# Designing an antibody Fv against a PqqD family chaperone

The target, a PqqD family peptide modification chaperone from Terriglobus albidus: MFSAEGGSMSSDSMSPDSMSPDSMTPDSIPQMTPGYRLHPTQDVVLIPEGVLELSGPSRDILLEVDGRRTVREIVHNLAAKYEGADENEMLDDVVALLGRLAERGVLQG

The starting Fv: VH: EVQLQQSGPELEKPGASVKISCKASGYSFTWYNMNWVKQSNGKSLEWIGNINVGNGKTSYNQKFKGRATLTVDKSSSTAYMQLKSLTSEDSAVYYCARKASLAKPGLYWGQGTTLTVSS VL: DIQMTQSPASLSASVGETVTITCRASKNILDDLAWYQQKQGKSPQLLVYNADNLEEGVPSRFSGSGSGTQFSLKINSLQPEDFGSYYCQHDLVTPLTFGGGTKLEIK

Folding the sequences together gives this model.
Amino acid sequence: MFSAEGGSMSSDSMSPDSMSPDSMTPDSIPQMTPGYRLHPTQDVVLIPEGVLELSGPSRDILLEVDGRRTVREIVHNLAAKYEGADENEMLDDVVALLGRLAERGVLQG
Amino acid sequence: EVQLQQSGPELEKPGASVKISCKASGYSFTWYNMNWVKQSNGKSLEWIGNINVGNGKTSYNQKFKGRATLTVDKSSSTAYMQLKSLTSEDSAVYYCARKASLAKPGLYWGQGTTLTVSS
Amino acid sequence: DIQMTQSPASLSASVGETVTITCRASKNILDDLAWYQQKQGKSPQLLVYNADNLEEGVPSRFSGSGSGTQFSLKINSLQPEDFGSYYCQHDLVTPLTFGGGTKLEIK
């Protein structure tokens, strides 16, 4: 059980490329690992062994992850929701968060 | 640069309430949750709770649930913590603290607000 | 709740010495651990995140290590400005919890 901002994973996708902390970039196209789902109403990700807790904007970010848009496109869409947000600051933060989640097998890209 | 400026020291009597403010600057206020932490006797650190600045959703440490209330005013970039039914055990320094980033554990802290509760 | 057990509670050492502070989590927290320094009368300042990454501006004489349930903060060649209190903290899940602190006294 973990927070999406720095939580742990109870299982992984076993892709060697998903183990690299440097693989996520603004041009990556992330998607949820099969078997992992965002809960429809709660701030958690559903995993085979239970749930992973999310915090901060992590749910909003993961709602945009669809296997079709780049991280940059996701951040651009999110910027309208966060009054006064600096899109470049958001981009750096989202790249880092998604990279950590990918290391933990929650998503791939 | 991230800055969290807290309101000044408070002196209260048992049974009163107090409201501490935390004005944020230098970052996108709505992007990060705001945390509150109590430091007792200059030593023990206890997480009180946090608030999602964007939507107002709160999470509380069970020890403080029912006595602490976290709110935000987005127009002034200010977070608030109210603590009611004060006792001498509430005498402490209270901090607001923002996550350093979404990806990593760690907090950036305000300067602290000293609360003294005495009869 | 995840309990963080920090030791020692206090430590005296001379300038130039090397010291190590340890932190044990009651459950596996992977590398979701931060270290803080708190000087007398000041707020905590982030030193280390993700167990072993130095925050920007932190002198290289500080280093963190560990994963899972056992973590250490090492300070090489202690300087006079290093005295104060040190805390570990996890944020794997809520509630966030802190170690009990280590007061480092110089000399």
């Amino acid at each position: 059980m973990f927070s999406a901002e720095g939580g742990s994973m109870s299982s992984d996708s076993m892709s060697p490329d998903s183990m690299s902390p440097d693989s996520m970039t603004p041009d990556s196209i992330p998607q949820m690992t099969p078997g992992y789902r965002l809960h429809p109403t709660q701030d958690v990700v559903l995993i085979p062994e239970g749930v992973l807790e999310l915090s901060g904007p992590s749910r909003d970010i993961l709602l945009e992850v669809d296997g079709r848009r780049t991280v940059r496109e996701i951040v651009h869409n999110l910027a309208a929701k966060y009054e006064g947000a600096d899109e470049n600051e958001m981009l750096d933060d989202v790249v880092a968060l998604l990279g950590r989640l990918a290391e933990r097998g929650v998503l791939q890209g | 640069e991230v800055q969290l400026q807290q309101s000044g020291p408070e002196l209260e009597k048992p049974g009163a309430s107090v409201k501490i403010s935390c004005k944020a600057s230098g970052y996108s206020f709505t992007w990060y949750n705001m945390n509150w932490v109590k430091q007792s006797n200059g030593k023990s650190l206890e997480w009180i709770g946090n608030i999602n600045v964007g939507n107002g959703k709160t999470s509380y440490n069970q020890k403080f649930k029912g006595r602490a209330t976290l709110t935000v005013d987005k127009s002034s970039s200010t977070a608030y913590m109210q603590l009611k039914s004060l006792t001498s055990e509430d005498s402490a320094v209270y901090y607001c603290a923002r996550k350093a980033s979404l990806a990593k554990p760690g907090l950036y802290w305000g300067q602290g607000t000293t609360l003294t509760v005495s009869s | 709740d995840i309990q963080m057990t920090q030791s020692p509670a206090s430590l005296s050492a001379s300038v130039g010495e090397t010291v190590t502070i340890t932190c044990r989590a009651s459950k596996n927290i992977l590398d979701d651990l931060a270290w803080y320094q708190q000087k007398q009368g000041k707020s905590p300042q982030l030193l280390v995140y993700n167990a072993d990454n130095l925050e920007e501006g932190v002198p290289s004489r500080f280093s963190g290590s560990g994963s899972g349930t056992q973590f250490s903060l090492k300070i090489n060649s202690l300087q006079p400005e290093d005295f104060g209190s040190y805390y570990c903290q996890h944020d794997l899940v809520t509630p966030l919890t802190f170690g009990g602190g280590t007061k480092l006294e110089i000399k």

## The site

The Fv faces a largely helical surface that includes Pro57, Ile61 and a stretch from Glu89 to Arg104, bordered by loops and by Glu53 on a strand. Target residues carry no prefix, while H: and L: mark the antibody's heavy and light chains, each numbered sequentially.

All structures and binding effects here come from computer models, not from measurement. Each design is made from the best one so far, called the parent, and compared with it.

## CDR-H1 and CDR-H3 on the helical face

What happens with aspartate in place of H:Trp31? The tryptophan lies against Pro57, Ile61, Tyr82, Met90 and Val94 and hydrogen-bonds to Asp93.

Prediction: The modelled interaction gets much weaker, and no reliable pose emerges. A short, charged side chain probably cannot cover this hydrophobic patch and may repel Asp93.

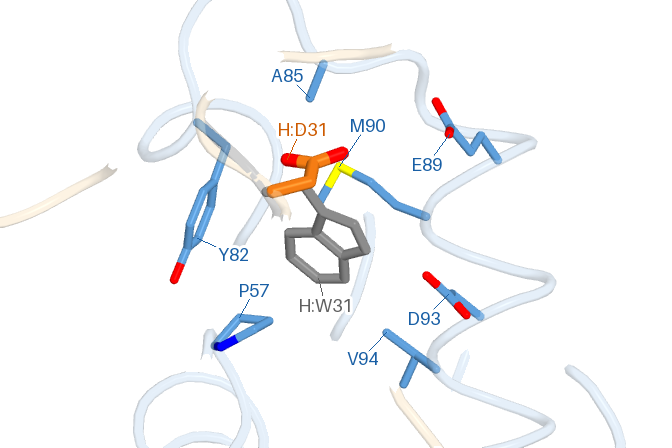
Aspartate in place of H:Trp31, overlaid on the earlier pose near Pro57, Tyr82, Met90 and Asp93, with the old side chain gray, the new one orange and target residues blue. Throughout, dashed lines are the polar contacts of just the one model drawn; a bond that most other predictions lack is treated as absent in the text.

How does lysine fare in place of H:Trp31, on the same patch beside Asp93?

Prediction: It comes out behind. The lysine forms salt bridges with Glu89 and Asp93, but the Fv shifts, gaining contacts at Asp43, Glu53 and Ser55 while losing others at Ala85 and Asp93. Charge pairing apparently cannot make up for the ring's packing.

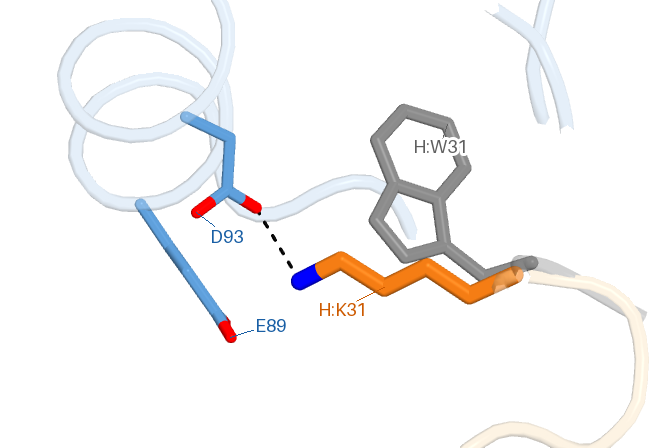
Lysine in place of H:Trp31 with Glu89 and Asp93, the old binder overlaid on the new pose.

What about glycine in place of H:Ala103, which rests on Ala96?

Prediction: Binding is about the same, so alanine stays. Glycine only grazes the helix. The pose moves, and H:Ser101 gains a hydrogen bond to Asp93 as L:Thr94 loses one to Glu53. The methyl group seems to matter little.

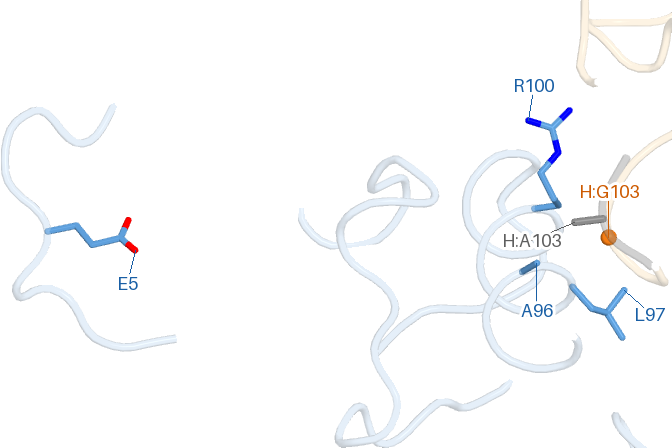
Glycine in place of H:Ala103, near Ala96, Leu97 and Arg100.

What follows from aspartate in place of H:Lys99, which has no lasting target contact?

Prediction: There is little difference, and the parent stands. Aspartate makes no steady contact either, which probably explains why reversing the charge has so little effect.

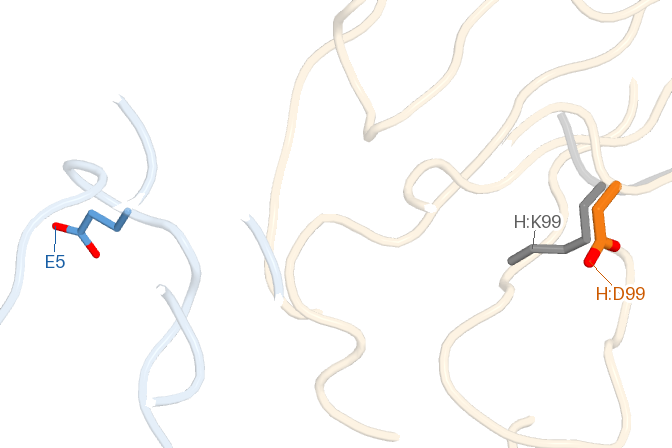
Aspartate in place of H:Lys99, shown with Glu5.

How does a design do with arginine in place of H:Trp31, tryptophan in place of H:Ala103 and arginine in place of H:Lys104? The old residues respectively cover the hydrophobic patch, touch Ala96 and make no steady contact.

Prediction: It falls far behind, with no dependable pose. Losing H:Trp31 is a likely contributor, and a large ring at H:103 may crowd the helix, but the effects cannot be separated.

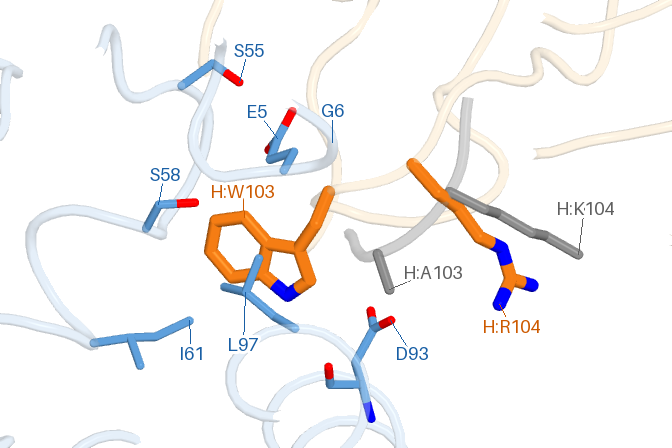
Tryptophan in place of H:Ala103 and arginine in place of H:Lys104, overlaid on the earlier pose near Ser58, Ile61, Asp93 and Leu97.

What does alanine do in place of H:Leu102? The leucine packs against Pro57, Asp93 and Leu97, and its backbone hydrogen-bonds to Asp93.

Prediction: The modelled interaction gets stronger, and this design becomes the parent. Alanine still reaches Pro57 and Leu97 but lets go of Asp93, while H:Tyr32 trades its hydrogen bond to Asp93 for packing on Glu89. These contacts do not clearly explain the gain.

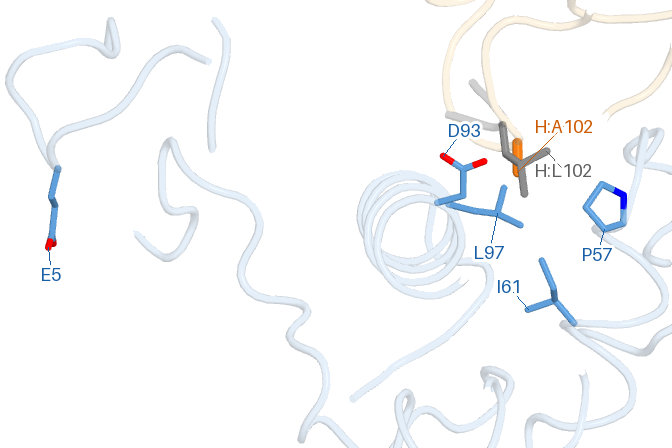
Alanine in place of H:Leu102, near Pro57, Asp93 and Leu97.

What comes of arginine in place of both H:Ser28 and H:Trp31, with glutamine in place of H:Ala103? The serine touches Ala85 and hydrogen-bonds to Glu89 and the Asp86 backbone, and the tryptophan covers its patch. The alanine touches Ala96 and Leu97, with a backbone hydrogen bond to Arg100.

Prediction: This design binds far more weakly and finds no convincing pose. Acidic neighbours might seem to invite arginine, but the lost ring and added bulk plausibly outweigh that attraction. No single replacement can be blamed.

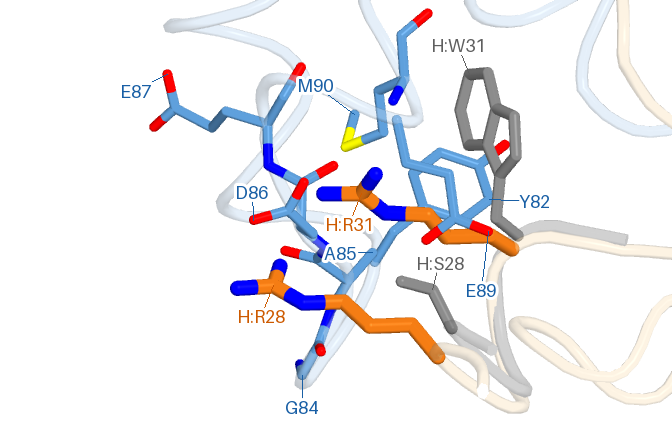
Arginine in place of H:Trp31 and H:Ser28, overlaid on the earlier pose near Tyr82, Asp86, Glu89 and Met90.

## The light-chain contacts and CDR-H3

What is the effect of asparagine in place of L:Leu30, which leans on Arg104?

Prediction: Binding hardly changes, and leucine is kept. Asparagine only brushes Arg104, suggesting that this packing contributes little.

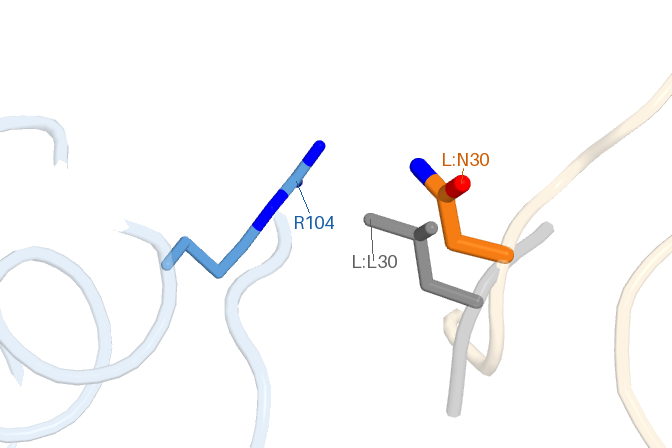
Asparagine in place of L:Leu30, beside Arg104.

What happens with leucine back in place of H:Ala102, plus serine in place of both H:Pro105 and L:Val93? The alanine touches Pro57 and Leu97, the proline has no steady contact, and the valine lies against Glu53.

Prediction: The combination comes out ahead and becomes the parent. Leucine regains its packing and backbone hydrogen bond at Asp93, L:Ser93 still touches Glu53, and H:Ser105 makes no steady contact. A few contacts disappear, including the hydrogen bond from L:Asn50 to Arg100. Since alanine beat leucine earlier, the serines may be responsible, but neither is tested alone.

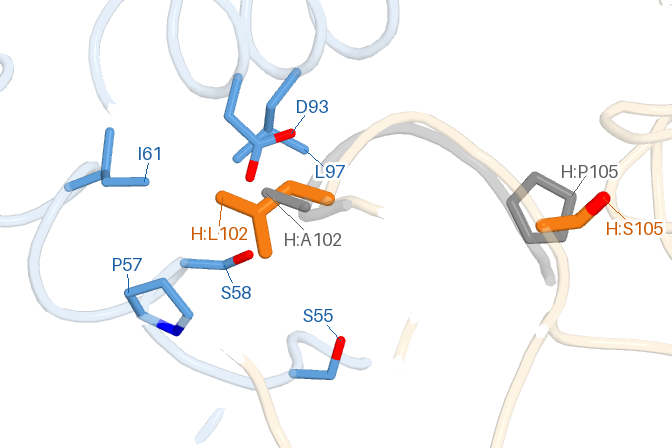
Leucine in place of H:Ala102 and serine in place of H:Pro105, near Ser55, Pro57, Asp93 and Leu97.

How does isoleucine do in place of L:Leu30, against Arg104?

Prediction: It finishes about level, so the parent is unchanged. The pose shifts, but isoleucine also packs on Arg104. This position appears tolerant of shape as well as polarity.

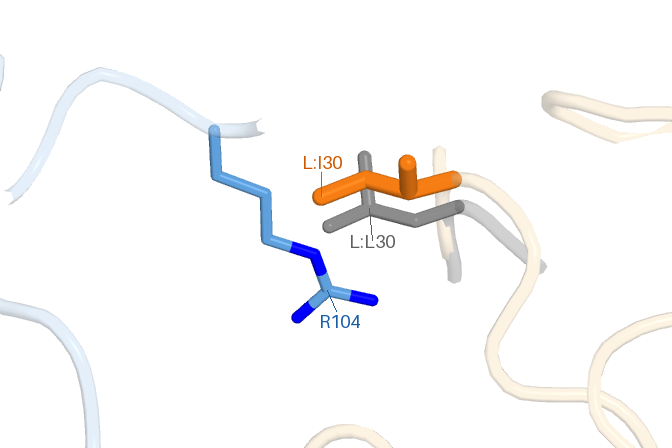
Isoleucine in place of L:Leu30, beside Arg104.

What about glycine in place of L:Ser93, which sits against Glu53?

Prediction: The modelled interaction is much the same, and serine remains. Glycine scarcely reaches Glu53, so the side-chain contact is probably a minor one.

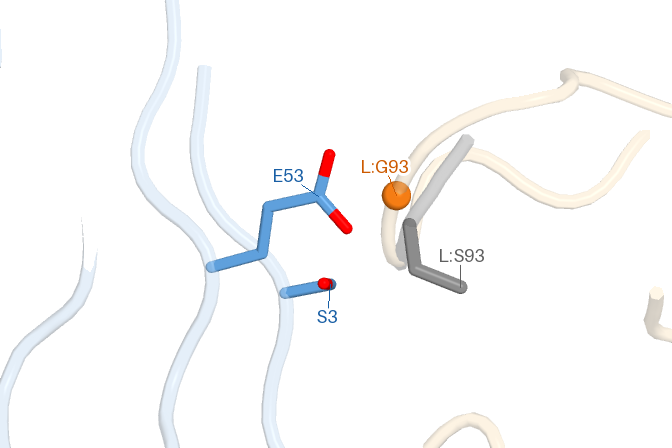
Glycine in place of L:Ser93, shown with Ser3 and Glu53.

## The heavy-chain loops around Gly56 and Pro57

What does valine do in place of H:Asn33, which only skims Ser55 and Gly56?

Prediction: The replacement strengthens binding and is carried into a new parent. Valine merely grazes Gly56, so direct contacts do not account for the gain. It may help shape the loop or avoid burying an unpaired polar group.

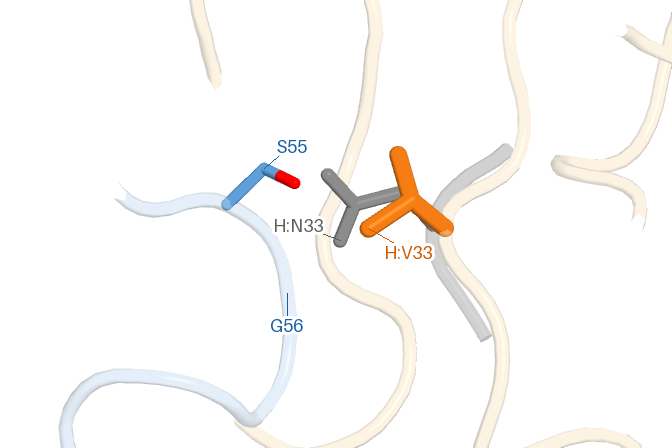
Valine in place of H:Asn33, near Ser55 and Gly56.

How does isoleucine compare in place of H:Leu102, which contacts Pro57, Asp93 and Leu97?

Prediction: The two are roughly even, and leucine stays. Isoleucine packs on the same residues without the backbone hydrogen bond. H:Trp31 and H:Tyr32 gain contacts with Asp93 and H:Ala103 with Leu97, while H:Asn52 loses its packing on Gly56. These changes may offset one another.

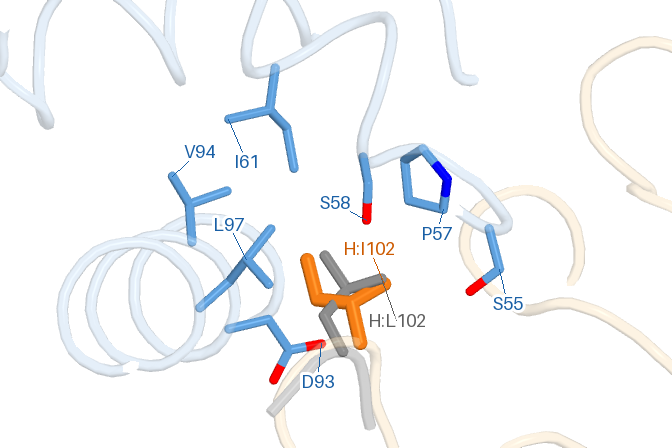
Isoleucine in place of H:Leu102, near Pro57, Asp93 and Leu97.

What results from lysine in place of H:Ser28, tyrosine in place of H:Leu102 and glutamine in place of L:Asp32? The serine bonds to Asp86 and Glu89, the leucine meets Pro57, Asp93 and Leu97, and the aspartate forms salt bridges with Arg100 and Arg104.

Prediction: The modelled interaction gets far weaker, and the pose shifts. Tyrosine keeps the leucine's contacts, but lysine touches only Tyr82, glutamine hardly reaches Arg100, and H:Thr30 loses hold of Tyr82 and Glu83. Losing polar anchors on both sides is a plausible cause, though the tyrosine may also contribute.

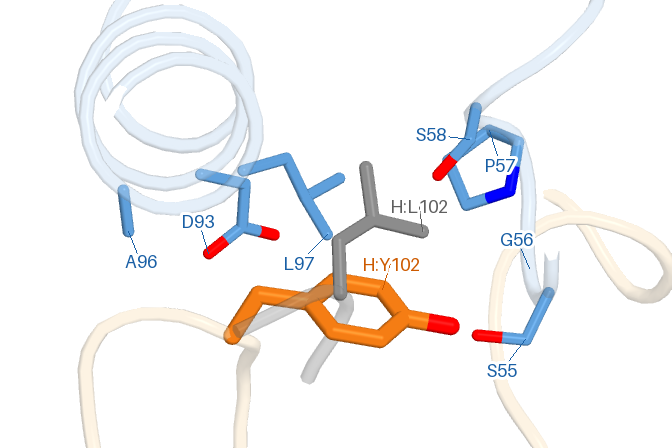
Tyrosine in place of H:Leu102, near Gly56, Pro57, Asp93 and Leu97.

What happens with phenylalanine alone in place of H:Leu102, amid Pro57, Asp93 and Leu97?

Prediction: It weakens binding. The ring touches Gly56, Pro57 and Leu97, but the residue no longer holds Asp93. Although H:Trp31 and H:Tyr32 gain contacts there, H:Thr30 comes away from Tyr82. Alanine also released Asp93 without harm, so aromatic bulk is the likelier problem.

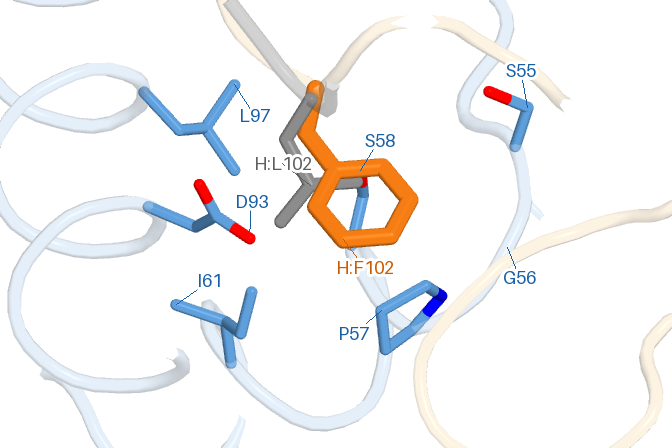
Phenylalanine in place of H:Leu102, near Gly56, Pro57, Asp93 and Leu97.

How does methionine fare in place of H:Trp31, which spans the patch from Pro57 to Met90 and bonds to Asp93?

Prediction: This design binds more weakly. Methionine packs only on Met90, and H:Ser28 loses its hydrogen bonds to Asp86 and Glu89, though H:Tyr32 gains one to Asp93. Hydrophobicity alone seems insufficient, as the broad ring probably both fills the patch and positions its loop.

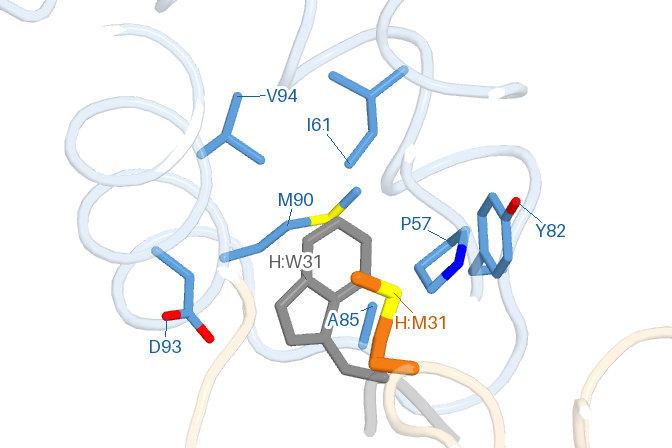
Methionine in place of H:Trp31, near Pro57, Tyr82, Met90 and Asp93.

## The resulting complex

The best design has valine in place of H:Asn33 and serine in place of both H:Pro105 and L:Val93, with H:Leu102 restored. It is predicted to bind much more tightly than the starting Fv, and its interface is modelled with confidence.

Its sequence: VH: EVQLQQSGPELEKPGASVKISCKASGYSFTWYVMNWVKQSNGKSLEWIGNINVGNGKTSYNQKFKGRATLTVDKSSSTAYMQLKSLTSEDSAVYYCARKASLAKSGLYWGQGTTLTVSS VL: DIQMTQSPASLSASVGETVTITCRASKNILDDLAWYQQKQGKSPQLLVYNADNLEEGVPSRFSGSGSGTQFSLKINSLQPEDFGSYYCQHDLSTPLTFGGGTKLEIK

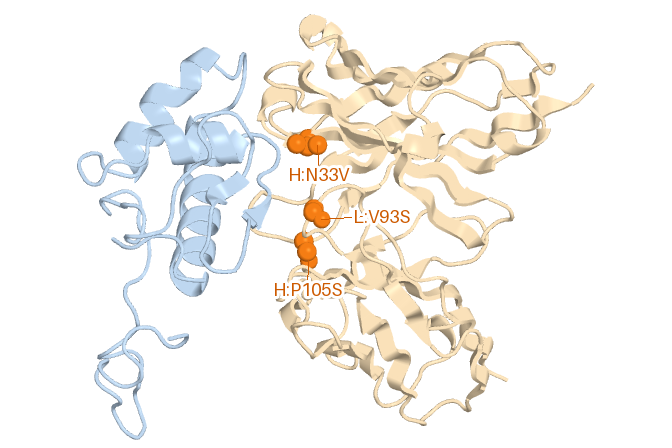
The whole final complex, with the target pale blue, the binder pale orange and side chains that differ from the start shown as orange spheres.

## What this target wants

Above all, the predictions favor tryptophan at H:31, covering Pro57, Ile61, Tyr82, Met90 and Val94 while hydrogen-bonding to Asp93. Beside it, H:102 suits a small or aliphatic side chain against Pro57 and Leu97. Valine is preferred to asparagine at H:33, and the serines at H:105 and L:93 are supported only jointly.

Polar contacts surround this core in the model. H:Ser28 bonds to Asp86 and Glu89, H:Lys57 pairs with Asp43, and L:Asp31 and L:Asp32 pair with Arg100 and Arg104. Keeping a small hydrogen-bonding residue at H:28 and an acid at L:32 looks prudent, though both are changed only in combinations. L:30, L:93 and H:99 tolerate the single replacements tried, and H:103 accepts glycine.

The predictions argue against charged or slender side chains at H:31, an aromatic ring at H:102, and giving up hydrophobic packing to pair with the target's acidic residues.